# Tuning a nanobody against the glycine cleavage system H protein

The starting design is a 119-residue nanobody, modelled against a bacterial glycine cleavage system H protein. The structures and mutation effects described here all come from a structural model, so they are plausible predictions that no experiment has checked.

Target: MSNPSNLRYAPTHEWAKQDGDVVTIGVTAFAIEQLTEPTYLELPTVGAELKAGDKFGIIESYKSTSDLYSPVAGTVIERNEPLVDDGPTKRKGDPKPVNDDAFGAGWMVKIKLAPGATLEHLLTAAQYDQQLASEGH

Starting nanobody: QVQLVESGGGLVQAGGTLKLSCAASGSDSRLIEMAWYRQAPGKQRELVASITDSGSTNYADSVKGRFTISKDNAENTLYLRMNSLKPEDTAVYYCKAIYIEDGPFYIYWGQGTQVTVSS

Residues are numbered sequentially along each chain, without an antibody numbering scheme.

All three binding loops reach the target. CDR1 lies against the target's Ala52 to Asp54 loop and Tyr69, while CDR2 hydrogen bonds to the target's Asp67. CDR3 spreads over the surface around the target's Pro11 and, with the framework, meets the helix bearing Glu135.

Each design mutates the nanobody and is compared with the incumbent, the best design so far.

## Design 1: I32L/N58K

In CDR1, Ile32 rests against the target's Gly53 and Tyr69. In CDR2, Asn58 only grazes the target's Ser64. The pair of mutations is predicted to be helpful, and this design becomes the incumbent.

Leu32 keeps the packing and adds a backbone hydrogen bond to the target's Tyr69, while the longer Lys58 reaches a hydrogen bond with the target's Ser66. Framework Gln44 loses touch with the target's Gly136. Either new bond could explain the gain.

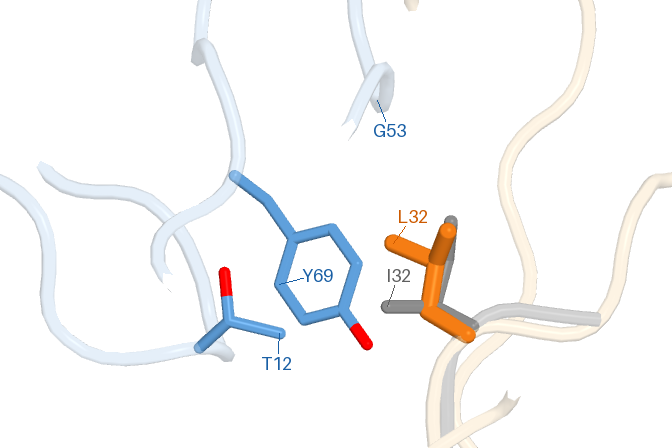
I32L beside the target's Thr12, Gly53 and Tyr69, with the old side chain in gray, the new one in orange and target residues in blue. Here and below, any dashes link polar atoms that lie close in one sampled model; the discussion ignores those that don't recur across predictions.

## Design 2: L32P/F105I

Leu32 holds the target's Gly53 and Tyr69, and CDR3's Phe105 nestles among the target's Ala10, Pro11, Pro71, His121 and Leu122. The calculation strongly disfavors these mutations, and the incumbent stays.

The model finds no reliable placement for the nanobody. Proline restricts the backbone and lacks an amide hydrogen, while isoleucine cannot cover as much surface as an aromatic ring. Either could be responsible.

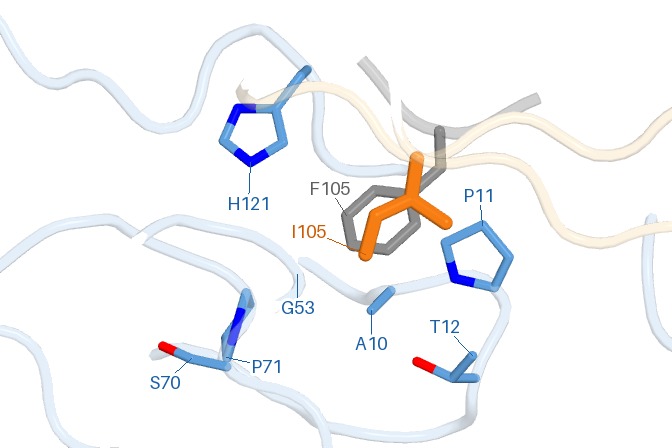
F105I among the target's Ala10, Pro11, Thr12, Gly53, Pro71 and His121.

## Design 3: R30G/I98E

CDR1's Arg30 forms a salt bridge with the target's Asp54 and hydrogen bonds to the backbone of its Ala52 and Gly53. CDR3's Ile98 lies on the target's Pro11 and Thr12. Replacing both is predicted to be very harmful.

No dependable complex emerges. Glycine removes the charged anchor, and glutamate puts a charge on a largely nonpolar patch, where shedding its water is probably costly.

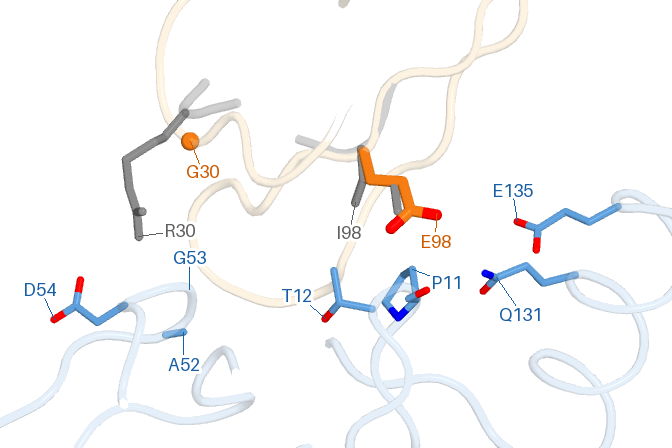
R30G/I98E overlaid on the incumbent's pose, near the target's Pro11, Thr12, Ala52, Gly53 and Asp54.

## Design 4: S54D/I107F

CDR2's Ser54 hydrogen bonds to the target's Asp67, and CDR3's Ile107 sits against the target's Pro11 and Gln131. This design is heavily disfavored by the calculation.

Its position on the target is uncertain. An aspartate would probably repel the carboxylate that serine bonded to, and phenylalanine may be too bulky for the space isoleucine filled.

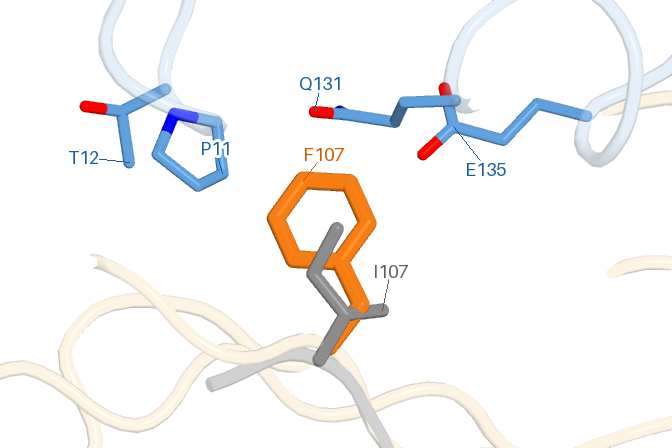
I107F overlaid on the incumbent's pose, with the target's Pro11, Thr12, Gln131 and Glu135.

## Design 5: G103P/F105K

Gly103 in CDR3 brushes the target's Ala52 and His121, while Phe105 covers the patch around the target's Pro11 and Pro71. The prediction is that these mutations do serious harm.

The model cannot settle on a binding mode. Lysine brings a charge to a greasy site, and proline may forbid a loop shape that glycine allows.

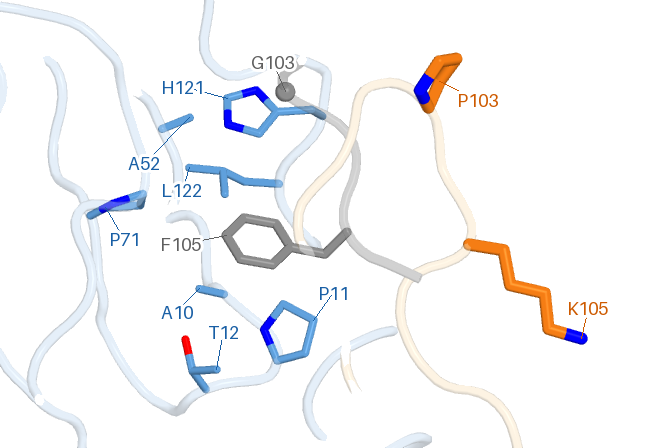
G103P/F105K overlaid on the incumbent's pose, near the target's Pro11, Ala52, Pro71, His121 and Leu122.

## Design 6: L32Y/I98E

Leu32 contacts the target's Gly53 and Tyr69, and Ile98 contacts its Pro11 and Thr12. The calculation disfavors the pair by a wide margin.

Again there is no trustworthy pose. Both designs containing I98E fare this way, which casts suspicion on the glutamate, though it is never tested alone. Tyrosine may also crowd position 32.

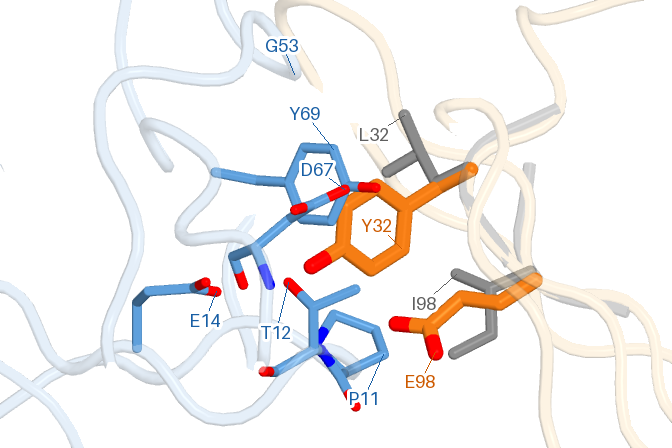
L32Y/I98E overlaid on the incumbent's pose, with the target's Pro11, Thr12, Gly53 and Tyr69.

## Design 7: K96N

Lys96, at the base of CDR3, forms a salt bridge with the target's Glu135. This single mutation is predicted to be harmful, so design 1 remains the incumbent.

Asn96 makes no lasting contact with the target. The nanobody's Glu33 gains contact with the target's Tyr69, but Phe105 slips off the target's Pro71. Asparagine is short and neutral, so the lost charge pair is the likeliest cause.

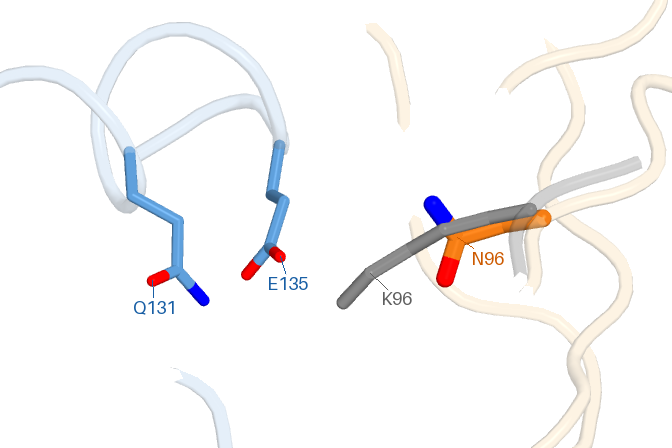
K96N beside the target's Gln131 and Glu135.

## Design 8: P104Q/F105V

Pro104 in CDR3 leans on the target's His121, next to Phe105 on its hydrophobic patch. Changing these neighbors together is strongly disfavored.

The model yields no convincing arrangement of the two proteins. Valine probably leaves much of the ring's footprint uncovered, although a contribution from glutamine cannot be excluded.

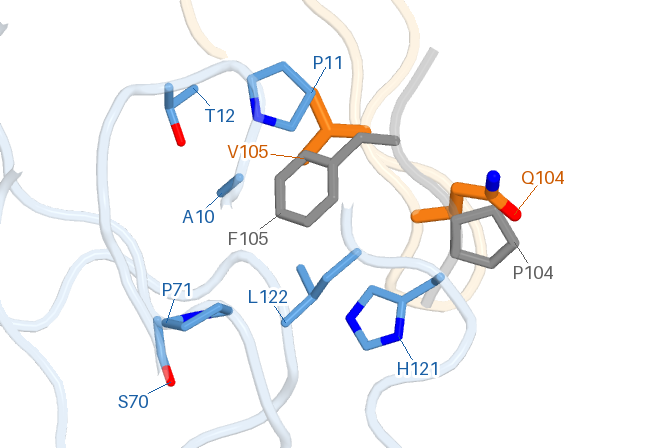
P104Q/F105V near the target's Ala10, Pro11, Pro71, His121 and Leu122.

## Design 9: E33I/T52S

CDR1's Glu33 has no consistent partner on the target, while CDR2's Thr52 touches and hydrogen bonds to the target's Asp67. The calculation favors this design, which takes over as incumbent.

Ile33 now packs against the target's Tyr69, and Ser52 keeps the bond to Asp67. The nanobody's Asp53 gains a hydrogen bond to the target's Tyr69, though it also comes close to the like-charged Asp67. Trading an idle charge for hydrophobic contact is a plausible benefit, but the two mutations cannot be separated.

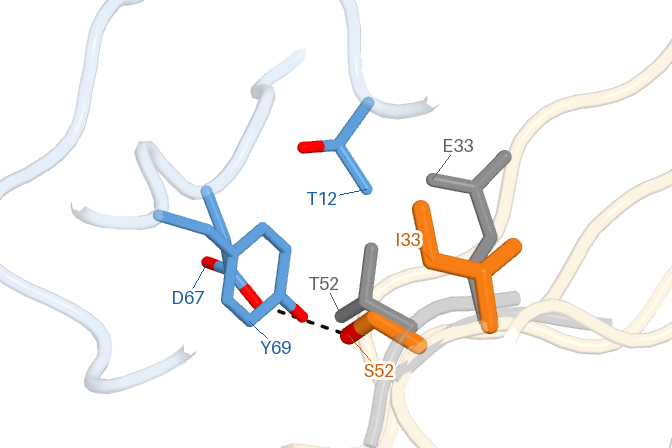
E33I/T52S with the target's Thr12, Asp67 and Tyr69.

## Design 10: I100F

Ile100 in CDR3 rests on the target's Ala52. Phenylalanine here is predicted to be very harmful, and is not kept.

Phe100 touches both Ala52 and Gly53 of the target, and the nanobody's Lys64 gains a hydrogen bond to the backbone of the target's Lys63. These contacts do not explain the drop, a reminder that touching more need not mean fitting better.

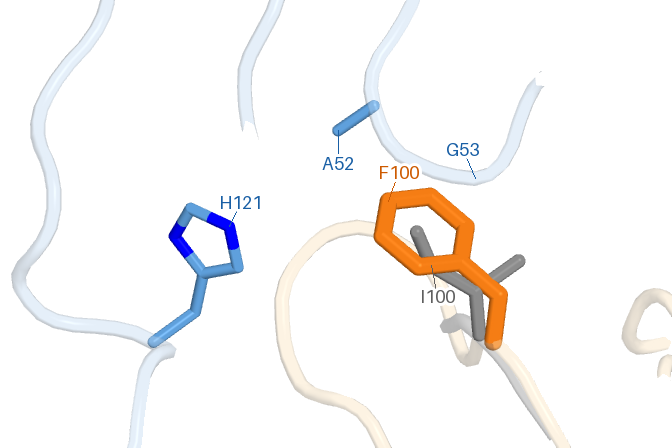
I100F beside the target's Ala52, Gly53 and His121.

## Design 11: S56N/E101D

CDR2's Ser56 is now only in light contact with the target's Asp67, and CDR3's Glu101 has no stable partner. These mutations are predicted to be helpful, and both pass into the new incumbent.

Asn56 hydrogen bonds to the target's Asp67 and packs against its Thr65, while Asp101 remains unengaged. The extra reach of the amide is the more visible explanation, though an indirect effect of Asp101 is possible.

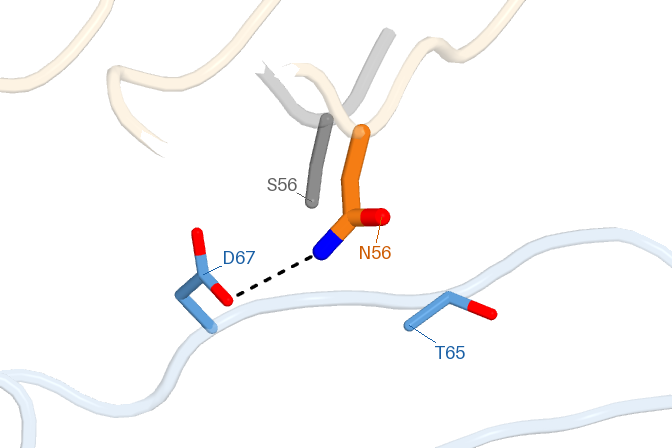
S56N with the target's Thr65 and Asp67.

## Design 12: N56H/I100F

Asn56 engages the target's Thr65 and Asp67, and Ile100 now covers its Ala52 and Gly53. The calculation disfavors the combination, leaving design 11 in place.

Both new residues keep those contacts. However, Arg30 loses its hydrogen bond to the backbone of the target's Gly53, and Pro104 leaves the target's His121. Given design 10, the phenylalanine is the main suspect, perhaps because its bulk disturbs its neighbors.

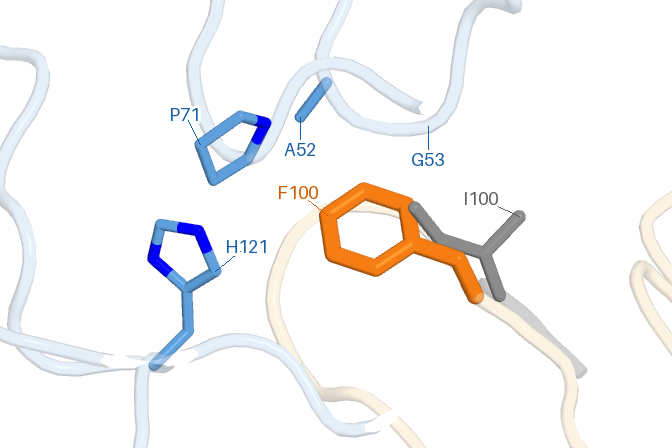
I100F near the target's Ala52, Gly53, Pro71 and His121.

## Design 13: P104V

Pro104 lies against the target's His121. Valine is favored by the calculation, making this design the incumbent.

Val104 only skims that histidine, and Phe105 exchanges its contact with the target's His121 for one with Gly53. Removing proline's constraint may let the loop seat the ring better, although the contacts alone do not establish why this helps.

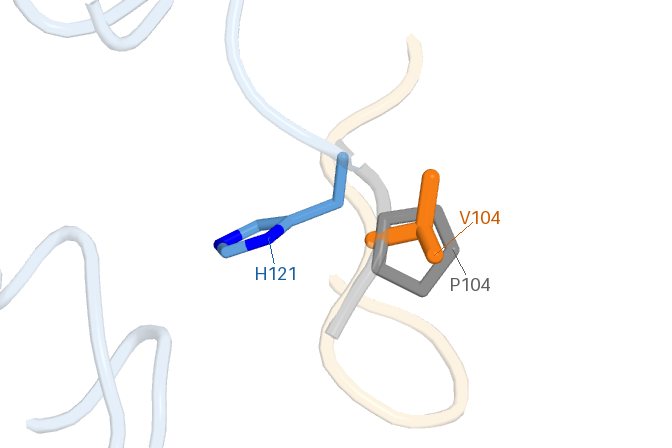
P104V next to the target's His121.

## Design 14: S52G/S54Y

Ser52 and Ser54 each hydrogen bond to the target's Asp67. Mutating both is predicted to be harmful, and the serines stay.

Gly52 just brushes the target's Tyr69, while Tyr54 spreads over its Lys55, Asp67 and Tyr69. Both serine bonds disappear, and the nanobody's Asp53 gives up its packing and side-chain bond to Tyr69 for a backbone bond. The added aromatic surface apparently cannot compensate for this polar network.

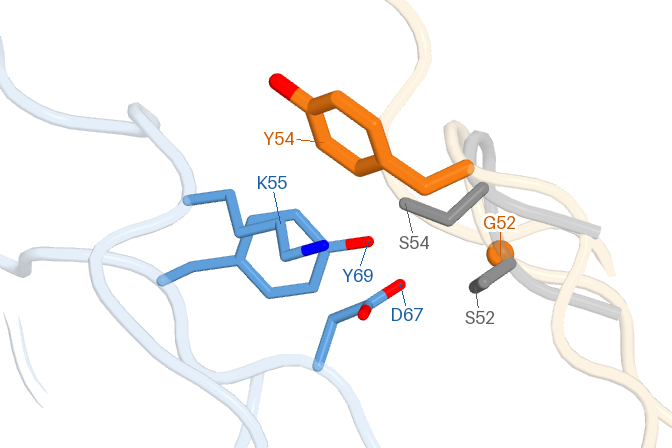
S52G/S54Y with the target's Lys55, Asp67 and Tyr69.

## Design 15: I100P

Ile100 sits on the target's Ala52 and Gly53. The calculation comes down heavily against proline here.

Pro100 makes no persistent contact, and Arg30 loses its salt bridge to the target's Asp54, although Val104 settles onto the target's His121. Together with the phenylalanine results, this suggests that position 100 needs a particular shape, and that being nonpolar is not enough.

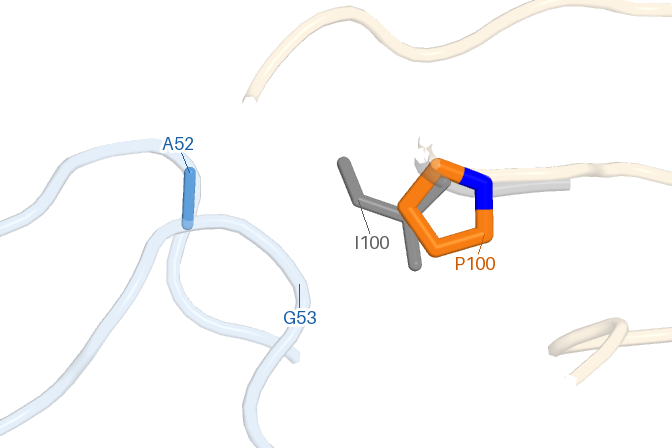
I100P beside the target's Ala52 and Gly53.

## Design 16: S52E/F105L

Ser52 bonds to the target's Asp67, and Phe105 spans the target's Ala10, Pro11, Gly53, Pro71 and Leu122. The pair is predicted to be harmful, so the incumbent stands.

Leu105 retains only the target's Pro11. Glu52 hydrogen bonds to the target's Tyr69 and the backbone of Asp67, but places its charge near that aspartate. The nanobody's Leu32 and Asp53 also lose their bonds to Tyr69. Reduced packing and repulsion could both contribute.

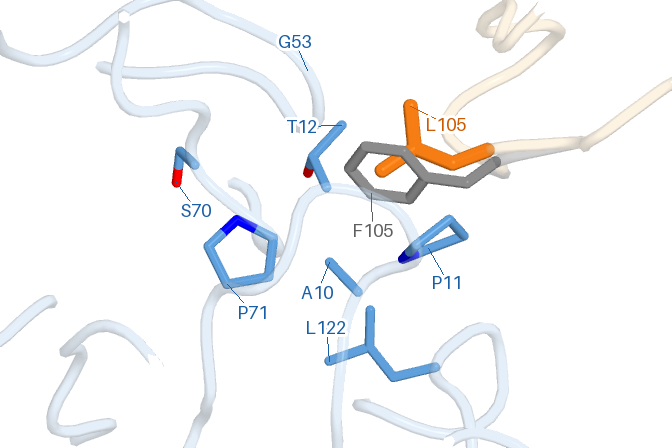
F105L among the target's Ala10, Pro11, Gly53, Pro71 and Leu122.

## Design 17: S52T/F105H

These mutations revisit Ser52, beside the target's Asp67, and Phe105, on the patch around the target's Pro11. The design is strongly disfavored by the calculation.

Thr52 keeps the hydrogen bond, but His105 touches only the target's Pro11. New framework contacts, from Tyr37 to the target's Glu135 and Asp61 to its Lys63, do not rescue it. Earlier incumbents accommodated threonine, so the smaller, more polar histidine ring is the likelier problem.

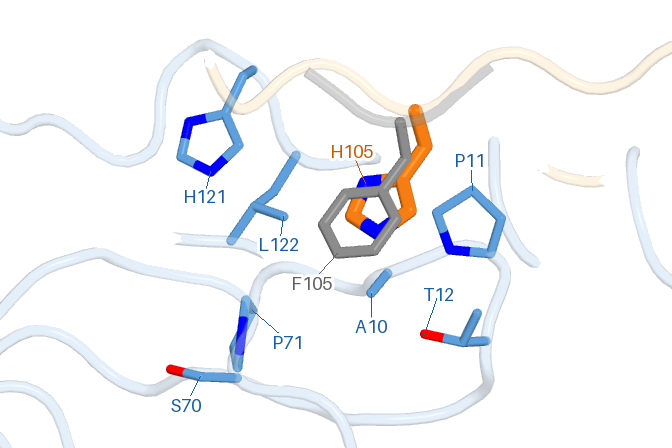
F105H near the target's Ala10, Pro11, Pro71, His121 and Leu122.

## What this target wants

The best design overall is design 13, carrying I32L/E33I/T52S/S56N/N58K/E101D/P104V. The calculation favors it greatly over the start and is confident about its interface.

Final nanobody: QVQLVESGGGLVQAGGTLKLSCAASGSDSRLLIMAWYRQAPGKQRELVASISDSGNTKYADSVKGRFTISKDNAENTLYLRMNSLKPEDTAVYYCKAIYIDDGVFYIYWGQGTQVTVSS

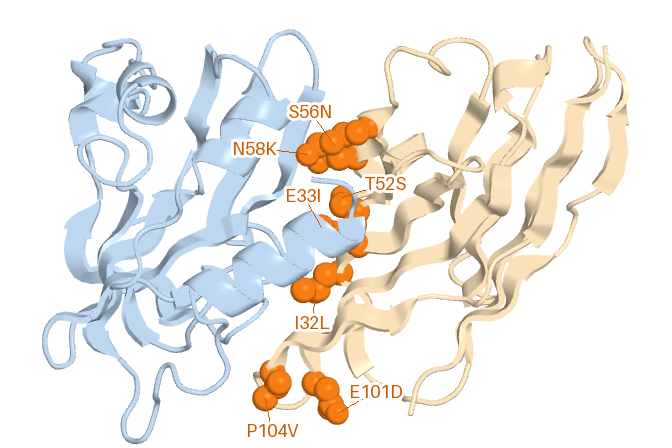
The final complex, with the target in pale blue, the nanobody in pale orange and side chains that differ from the start as orange spheres.

The predictions favor a hydrophobic CDR3. Phe105 covers the target's Pro11 and Pro71 patch, and every design replacing it does worse, though always with a second mutation present. Ile98 and Ile107 also pack on the target's Pro11, and Ile100 fits its Ala52 and Gly53. At position 104, valine is preferred to proline. In CDR1, the favored designs put the aliphatic Leu32 and Ile33 against the target's Tyr69.

Around the target's Asp67, the predictions favor small, neutral hydrogen bond donors: Ser52, Ser54 and Asn56. Nearby, the nanobody's Asp53 bonds to the target's Tyr69, and Lys58 to its Ser66. Positive charges anchor the edges, with Arg30 facing the target's Asp54 and Lys96 facing its Glu135, where framework Tyr37 and Trp109 also pack.

The clearest things to avoid, from single mutations, are phenylalanine or proline at position 100 and loss of the Lys96 salt bridge. The paired mutations also caution against smaller or polar residues at 105, new acidic side chains at 52, 54 or 98, and removing Arg30.